# A nanobody against Bacillus 8-oxo-dGTP diphosphatase

The target is a Bacillus 8-oxo-dGTP diphosphatase, a type of enzyme that breaks down oxidized nucleotides. Its site combines strands and helices bearing hydrophobic side chains with loops rich in charged ones.

Target sequence: MIVLSDLAGNKVELSFGRQAETNQIRHVLCITEYSGYWLCTNHKTRGIEFPGGKLEEGEKPEEAAKREIFEETGGEVGELTFIGQYKVISENEEFVKGVFYAVVKEIVSKNDYMETRGPVLVKHDILFEKLDESFSFIMKDGVVKKIIEYIKSEREANPFCS

Starting nanobody: QVKLQESGGGLVQPGESLTLSCAVSVRLSSLDIVGWYRQAPGKQREMVASITYDGDTNYLDSVKGRFTVSRDNTKNTVKLQMNSLKPEDTAIYYCNARRTKGHLESDYWGQGTQVTVSS

Here is the predicted structure of the unmutated complex.
């Protein structure tokens, strides 16, 4: 377990793999790739960020991940891997985000991307600690950076799975 | 912490208009998006209209051109102008607000207001 603070001062408890809190997942964050790029979305109010959102009633986290990626980017998921979860804790609220790694096989153009302006391809070698103001604040704190570091480390340590 | 109170529902004839109002207990600029949802008996709740803090709107296809969502930051209210009402618009209408603070995402609902369009 890794304990962090986000840029808004919330406590974050990040854990990799399936844990007791996996059953509490109500939101998903999808670290998404397409054709050697990070596949992000341009959220109408927050800026450029990885796809994600709240589970719908009766929806499993895996279903939510695929749905959010398609709704916000037009991406059709080919591979989906559960990475872990993080609990976000504030004074009056807490909830759990499930983290997925996704590889998109095709991007379909859509007329409506819901709460976003559609897909954004981000260079895979971008430095997350140096993102500009076009990026969402969620991308700029240590949480996404730690998740990316874990994903890269796991794929290098276990090339059979990549 | 965010409280939403709907008003303006009622009974009307087909073709008439109503204005729904949602009073919000916090500054509207602190909310990412405020929306109107509706639910008829035995049906799933569906999004009708939404407006972001910077004025972007989105509408259910069946209400485009008839409904207009707007906001008044001075009064902390979001309004839904419903024109050319049809019997199929009969539902309980709910105000919904979403707030993001860092990685925390929160969803708030009002208690609903009934809109009934005579058949």
């Amino acid at each position: 377990m890794i304990v962090l603070s986000d840029l808004a001062g919330n406590k974050v408890e990040l854990s990799f793999g399936r844990q007791a809190e996996t059953n509490q997942i109500r939101h998903v964050l999808c670290i998404t790739e397409y054709s050697g790029y990070w596949l992000c979305t341009n959220h109408k109010t927050r800026g450029i960020e990885f796809p994600g959102g709240k589970l719908e009633e009766g929806e499993k986290p895996e279903e939510a991940a695929k749905r959010e990626i398609f709704e916000e980017t037009g991406g059709e998921v080919g591979e989906l891997t559960f990475i872990g979860q993080y609990k976000v804790i504030s004074e009056n609220e807490e909830f759990v985000k499930g983290v997925f790694y996704a590889v998109v096989k095709e991007i379909v153009s859509k007329n409506d991307y819901m709460e976003t302006r559609g897909p954004v391809l981000v260079k895979h070698d971008i430095l997350f600690e140096k993102l500009d103001e076009s990026f969402s604040f969620i991308m700029k704190d240590g949480v996404v950076k730690k998740i990316i570091e874990y994903i890269k480390s796991e794929r290098e340590a276990n090339p059979f799975c990549s | 912490q965010v409280k939403l109170q709907e008003s303006g529902g009622g009974l009307v004839q087909p073709g008439e208009s109503l204005t729904l109002s949602c009073a919000v207990s916090v500054r509207l600029s602190s909310l990412d998006i405020v929306g109107w949802y509706r639910q008829a008996p035995g049906k799933q709740r569906e999004m009708v209209a939404s407006i972001t803090y910077d004025g972007d709107t989105n509408y259910l296809d069946s209400v485009k051109g008839r409904f207009t969502v707007s906001r008044d930051n001075t009064k902390n209210t979001v309004k839904l102008q419903m024109n050319s009402l049809k019997p199929e618009d009969t539902a309980i209408y709910y105000c919904n607000a979403r707030r993001t603070k860092g990685h925390l995402e929160s969803d708030y609902w009002g208690q609903g207001t009934q809109v009934t369009v005579s058949s």

All structures and binding effects here are computed, and however plausible, none has been measured. Numbering runs sequentially along each chain, without an antibody scheme. Each step changes the binder and is compared with the template, the best design up to that point.

## The tip of CDR3 and its supporting loops

What happens to binding when the binder carries Tyr53Phe and Gly102Asn? Predicted binding deteriorates. In the template, Tyr53 in CDR2 rests against target Thr45, while Gly102 in CDR3 grazes target Asp6, Ala8, Asn10 and Phe137. The variant has no reliable placement, so the lost hydroxyl and the added amide cannot be judged separately.

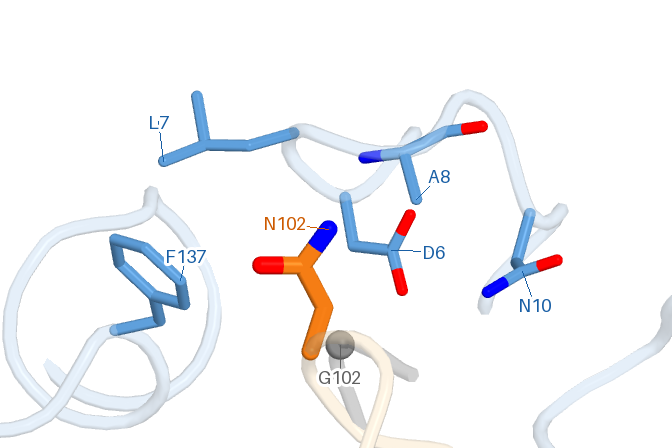
Gly102Asn near target Asp6, Ala8, Asn10 and Phe137, with the old side chain gray, the new one orange and target residues blue. Here and below, any dashes link polar atoms that lie close in one sampled model; some don't hold up in repeat predictions, and the text doesn't count them.

After Ile33Leu and Leu104Pro, does the binder hold the target more or less avidly? Less avidly, the prediction suggests. Ile33 in CDR1 has no steady target contact, but Leu104 in CDR3 nestles against target Val88, Glu93 and Phe95. Proline may shorten that reach and constrain the loop, though the variant's position is too uncertain to tell.

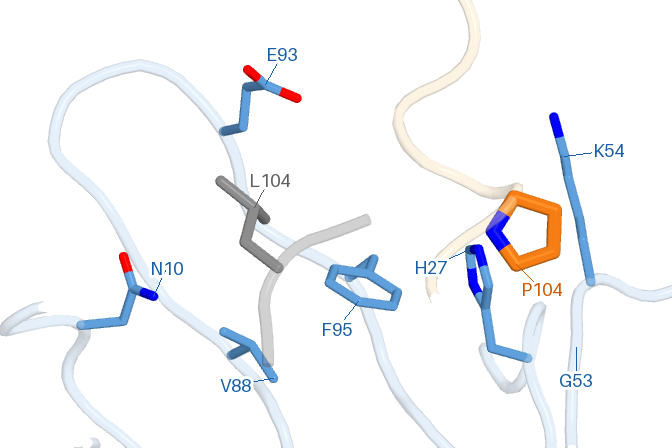
Leu104Pro, overlaid on the template's pose, near target Val88, Glu93 and Phe95.

Do Tyr53His and Leu104Gly affect binding? They seem to: modelled binding weakens, and no dependable pose emerges. Glycine removes the side chain covering target Val88 and Phe95, while histidine puts a smaller, more polar ring by target Thr45. Either could contribute.

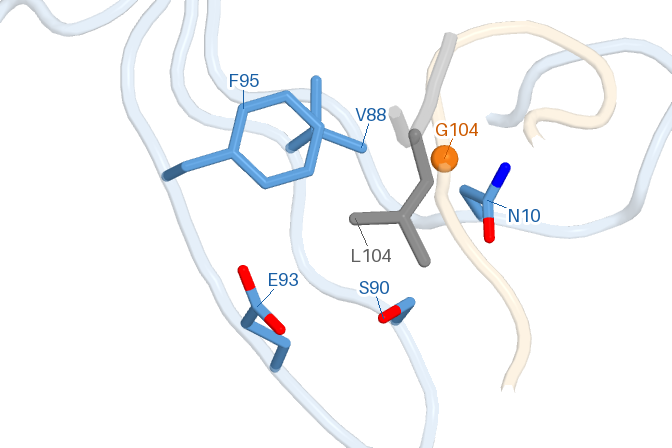
Leu104Gly beside target Val88, Glu93 and Phe95.

What happens with Thr100Asp and Gly102Phe? Binding is expected to deteriorate. Thr100 in CDR3 both leans on target Arg46 and hydrogen-bonds to it. Aspartate might seem a natural partner for arginine, but it arrives with a bulky ring at 102, and the complex is too uncertain to reveal any pairing.

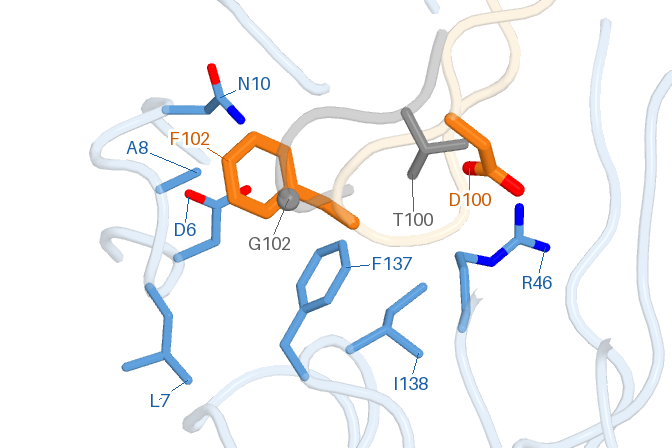
Thr100Asp and Gly102Phe, overlaid on the template's pose, near target Arg46, Asp6, Asn10 and Phe137.

After Gly102Met alone, is the grip tighter or looser? Looser, by prediction, with no settled placement. Even a flexible side chain is poorly tolerated here. Perhaps the space by target Asp6, Ala8 and Asn10 is too tight, or the loop needs a backbone shape that glycine allows.

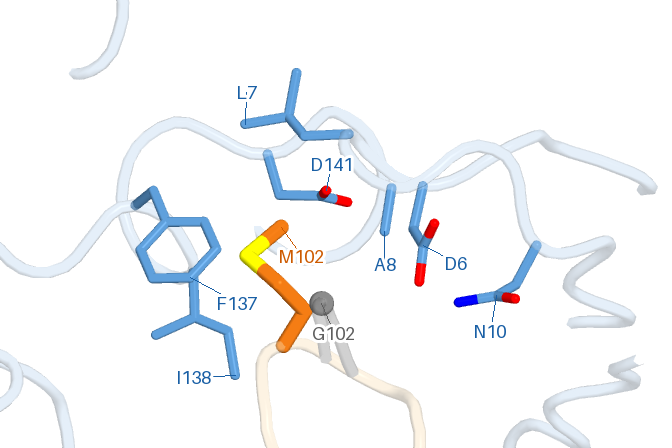
Gly102Met among target Asp6, Ala8, Asn10 and Phe137.

Does Leu104Tyr affect binding? It doesn't appear to in the prediction. Tyrosine keeps leucine's contacts with target Val88, Glu93 and Phe95, reaches Ser90 and hydrogen-bonds to Glu93. Binder Ile33 also meets target Glu115, but binder Ser106 loses its hydrogen bond to Glu93. Gains and losses may cancel, and the template keeps leucine.

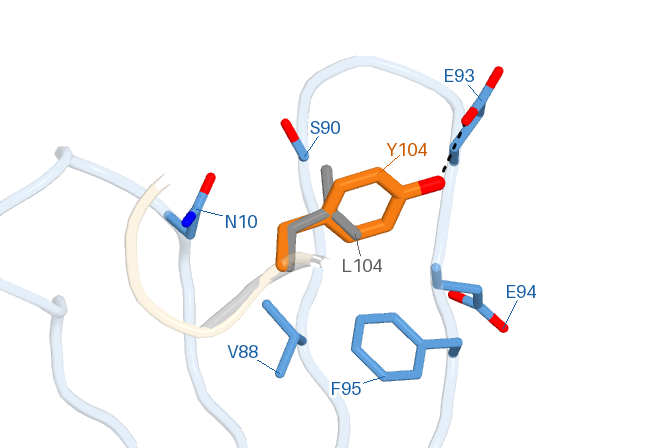
Leu104Tyr beside target Val88, Ser90, Glu93 and Phe95.

## CDR3 from base to tip, with CDR2 alongside

What happens when the binder carries Arg98Lys? Predicted binding improves, and Lys98 enters the template. At the base of CDR3, arginine forms a salt bridge with target Glu115, whereas lysine keeps the positive charge but simply lies against that residue. These contacts do not explain the gain.

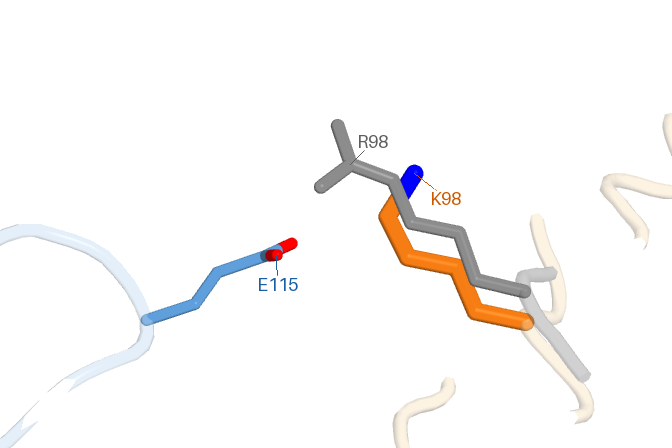
Arg98Lys next to target Glu115.

After Asp56Pro and Tyr108Asp, does the binder bind more or less avidly? Less avidly, as modelled, and its position becomes unclear. Proline cannot make the salt bridge from Asp56 in CDR2 to target Arg117. In CDR3, aspartate replaces Tyr108, a hydrogen-bond partner of target Glu93, with a like charge. Both are plausible costs.

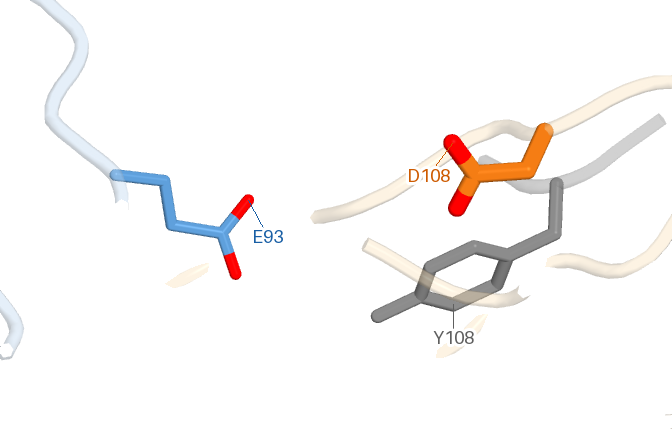
Tyr108Asp near target Glu93.

Do Asn58His and Gly102Phe affect binding? They seem to: predicted binding weakens sharply, without a trustworthy pose. Asn58 in CDR2 only brushes target Lys44, Asp112 and Met114. The earlier methionine result makes bulk at 102 a suspect, but histidine's share is unknown.

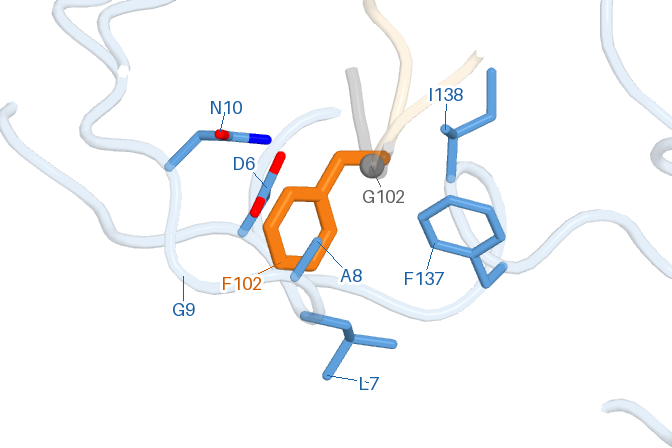
Gly102Phe, overlaid on the template's pose, near target Asp6, Asn10, Phe137 and Ile138.

What happens with Gly102Tyr by itself? Binding is expected to deteriorate greatly, and the binder finds no clear seat. Glycine lies close to target Phe137 and Ile138, but those hydrophobic neighbours apparently offer no usable pocket for a ring.

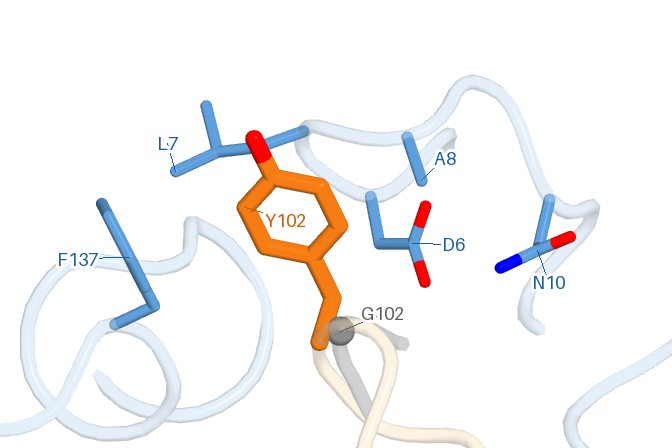
Gly102Tyr near target Asp6, Ala8, Asn10 and Phe137.

After Gly102His, is binding stronger or weaker? Far weaker, by prediction, again with an unresolved pose. Histidine could in principle hydrogen-bond to target Asp6 or Asn10, yet it fares like tyrosine. That suggests a limit of space or backbone geometry rather than polarity.

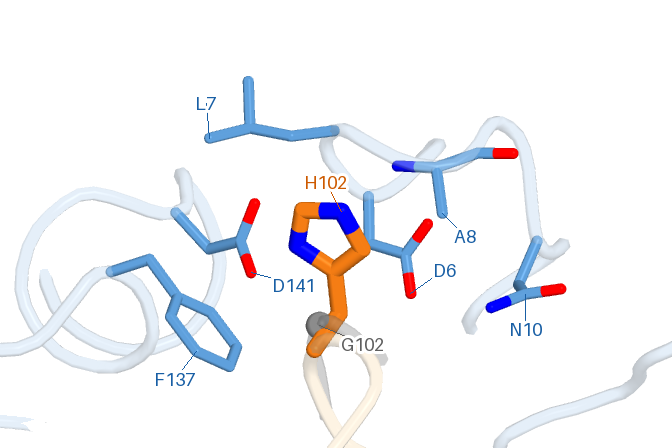
Gly102His near target Asp6, Asn10, Phe137 and Asp141.

## The CDR2 face and the flank of CDR3

Does Thr52Arg affect binding? It seems to: computed binding weakens. Threonine in CDR2 sits against target Thr45, while arginine lies against Lys44 instead. Binder Asp56 loses its salt bridge to target Arg117, and binder Lys98 loses touch with target Glu115. A long, positive side chain beside a lysine may unsettle this whole face.

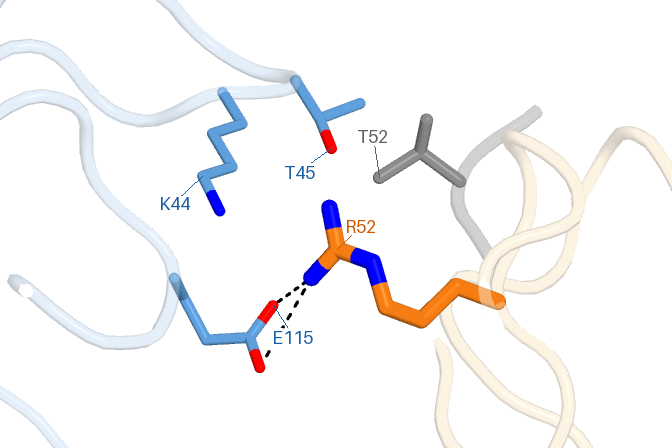
Thr52Arg near target Lys44, Thr45 and Glu115.

What happens with Tyr53Ser and Asn58Ser? Predicted binding stays about level, and the template stands. Ser53 gives up most of tyrosine's contact with target Thr45, while Ser58 gains a hydrogen bond to target Lys44. Binder Thr52 and Asp56 also settle against Lys44, and binder Lys101 against target Ala8, which may compensate for the missing ring.

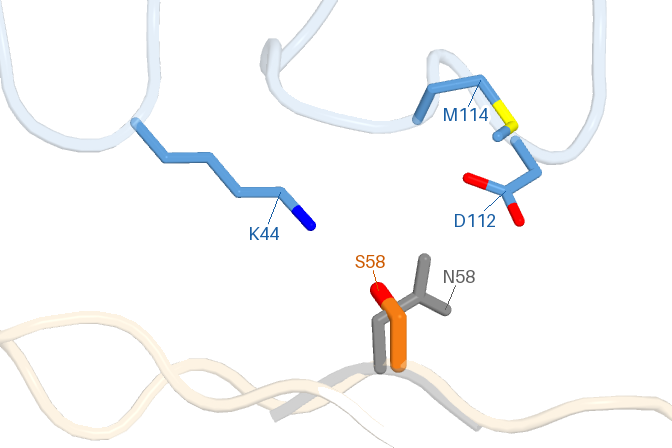
Asn58Ser near target Lys44, Asp112 and Met114.

After Gly102Thr and Tyr108Phe, does the binder bind more or less avidly? Much less avidly, the prediction suggests, and no convincing arrangement appears. Phenylalanine lacks the hydroxyl that lets Tyr108 hydrogen-bond to target Glu93. Threonine puts a branched side chain where every glycine replacement has fared poorly, though the two effects cannot be separated.

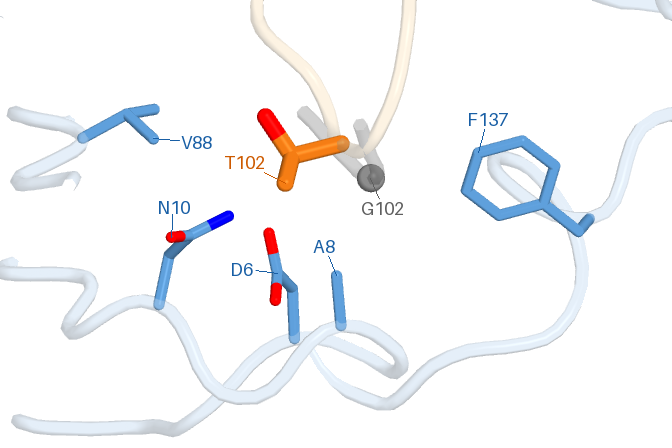
Gly102Thr near target Asp6, Ala8, Asn10 and Phe137.

Do Thr57Asp and Ser106Leu affect binding? They seem to: predicted binding improves, and both join the template. Thr57 has no steady contact, whereas Asp57 skims target Lys44, and neighbouring binder Asp56 gains packing and a salt bridge with that lysine. Leu106 rests against target Glu93 in place of serine's hydrogen bond, and binder Tyr108 loses its bond to Glu93 too. Extra negative charge near Lys44 and broader packing at 106 could each help.

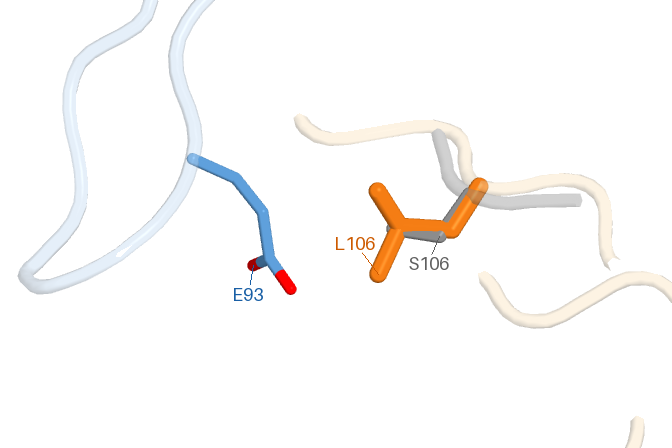
Ser106Leu beside target Glu93.

What happens with Asn58Asp and Leu104Tyr? Modelled binding deteriorates steeply, leaving the pose in doubt. In this template Asn58 hydrogen-bonds to target Asp112, so aspartate would bring two negative charges together. That is a likely cost, since Tyr104 was neutral earlier, but the tyrosine now has Leu106 nearby and may contribute.

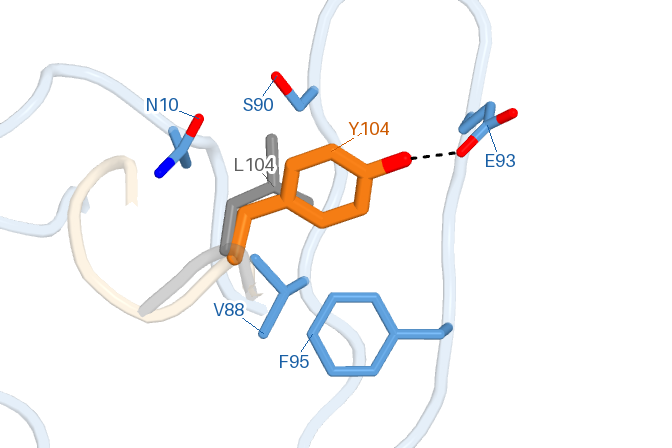
Leu104Tyr near target Val88, Ser90, Glu93 and Phe95.

After Asn58Gly and Glu105Gln, is the hold stronger or weaker? Far stronger, by prediction, and both changes pass into the template. Gly58 gives up the hydrogen bond to target Asp112. Gln105 in CDR3 gives up a salt bridge to target Lys97 and only lightly touches its surroundings. Meanwhile, binder framework residue Met47 gains packing against target Met114 and Glu115, and the backbone of binder Tyr59 hydrogen-bonds to Asp112. Removing the side chain at 58 may let the surfaces close, although neither change is tested alone.

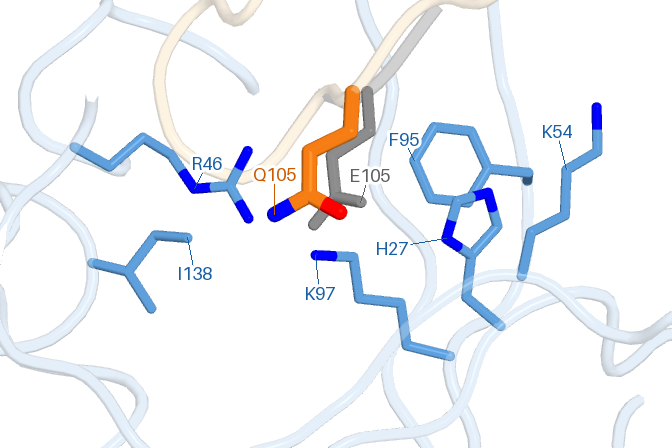
Glu105Gln among target His27, Arg46, Phe95, Lys97 and Ile138.

Do Asp57Thr and Gly58Ser affect binding? They seem to: expected binding weakens. Position 57 keeps its backbone hydrogen bond to target Lys44 but loses its charge. Ser58 hydrogen-bonds to target Asp112 and touches Met114, yet the Tyr59 bond to Asp112 and the Met47 contact with Glu115 disappear. New local contacts may come at the expense of the wider fit.

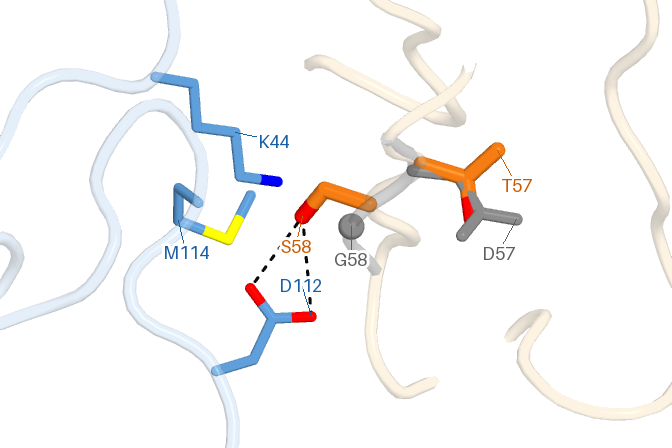
Asp57Thr and Gly58Ser near target Lys44, Asp112 and Met114.

## The whole interface

The best design carries Thr57Asp, Asn58Gly, Arg98Lys, Glu105Gln and Ser106Leu. It is predicted to bind far better than the starting nanobody, with a confidently modelled interface.

Final sequence: QVKLQESGGGLVQPGESLTLSCAVSVRLSSLDIVGWYRQAPGKQREMVASITYDGDDGYLDSVKGRFTVSRDNTKNTVKLQMNSLKPEDTAIYYCNAKRTKGHLQLDYWGQGTQVTVSS

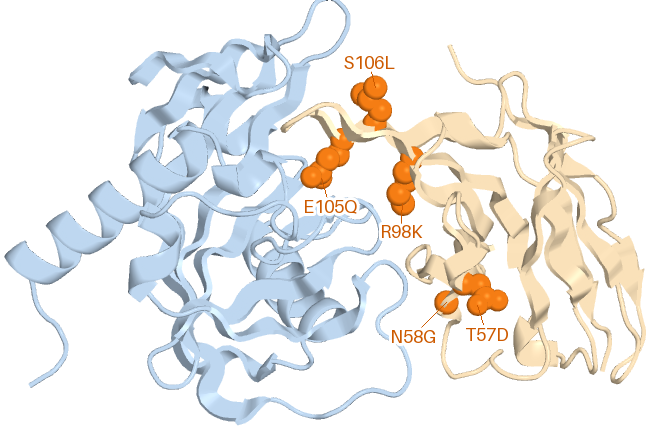
The final complex, with the target pale blue, the binder pale orange and side chains that differ from the start as orange spheres.

The predictions favor a CDR3 with glycine at 102. Next to it, binder His103, never changed, sits among target Asp6, Tyr86, Val88, Ile138 and Val143 and hydrogen-bonds to Tyr86 and Asp141. Position 104 appears to need a sizeable nonpolar surface against target Val88 and Phe95, and leucine suffices. Binder Thr100 holds target Arg46, and Lys98 forms a salt bridge with target Glu115 in the final model. Neutral Gln105 and Leu106 are favored, each as part of a pair of changes.

In CDR2, the predictions favor compact Thr52, acidic residues at 56 and 57 near target Lys44, with Asp56 also reaching Arg117, and glycine at 58. This arrangement accompanies contacts from binder Met47, Tyr59 and Lys64 to the target loop spanning Asp112 to Glu115.

They argue against every side chain tried at 102 and against arginine at 52. More tentatively, they disfavor proline or glycine at 104, proline at 56, and acids at 58 or 108 facing the target's own acids. Overall fit seems to matter more than preserving each salt bridge or hydrogen bond.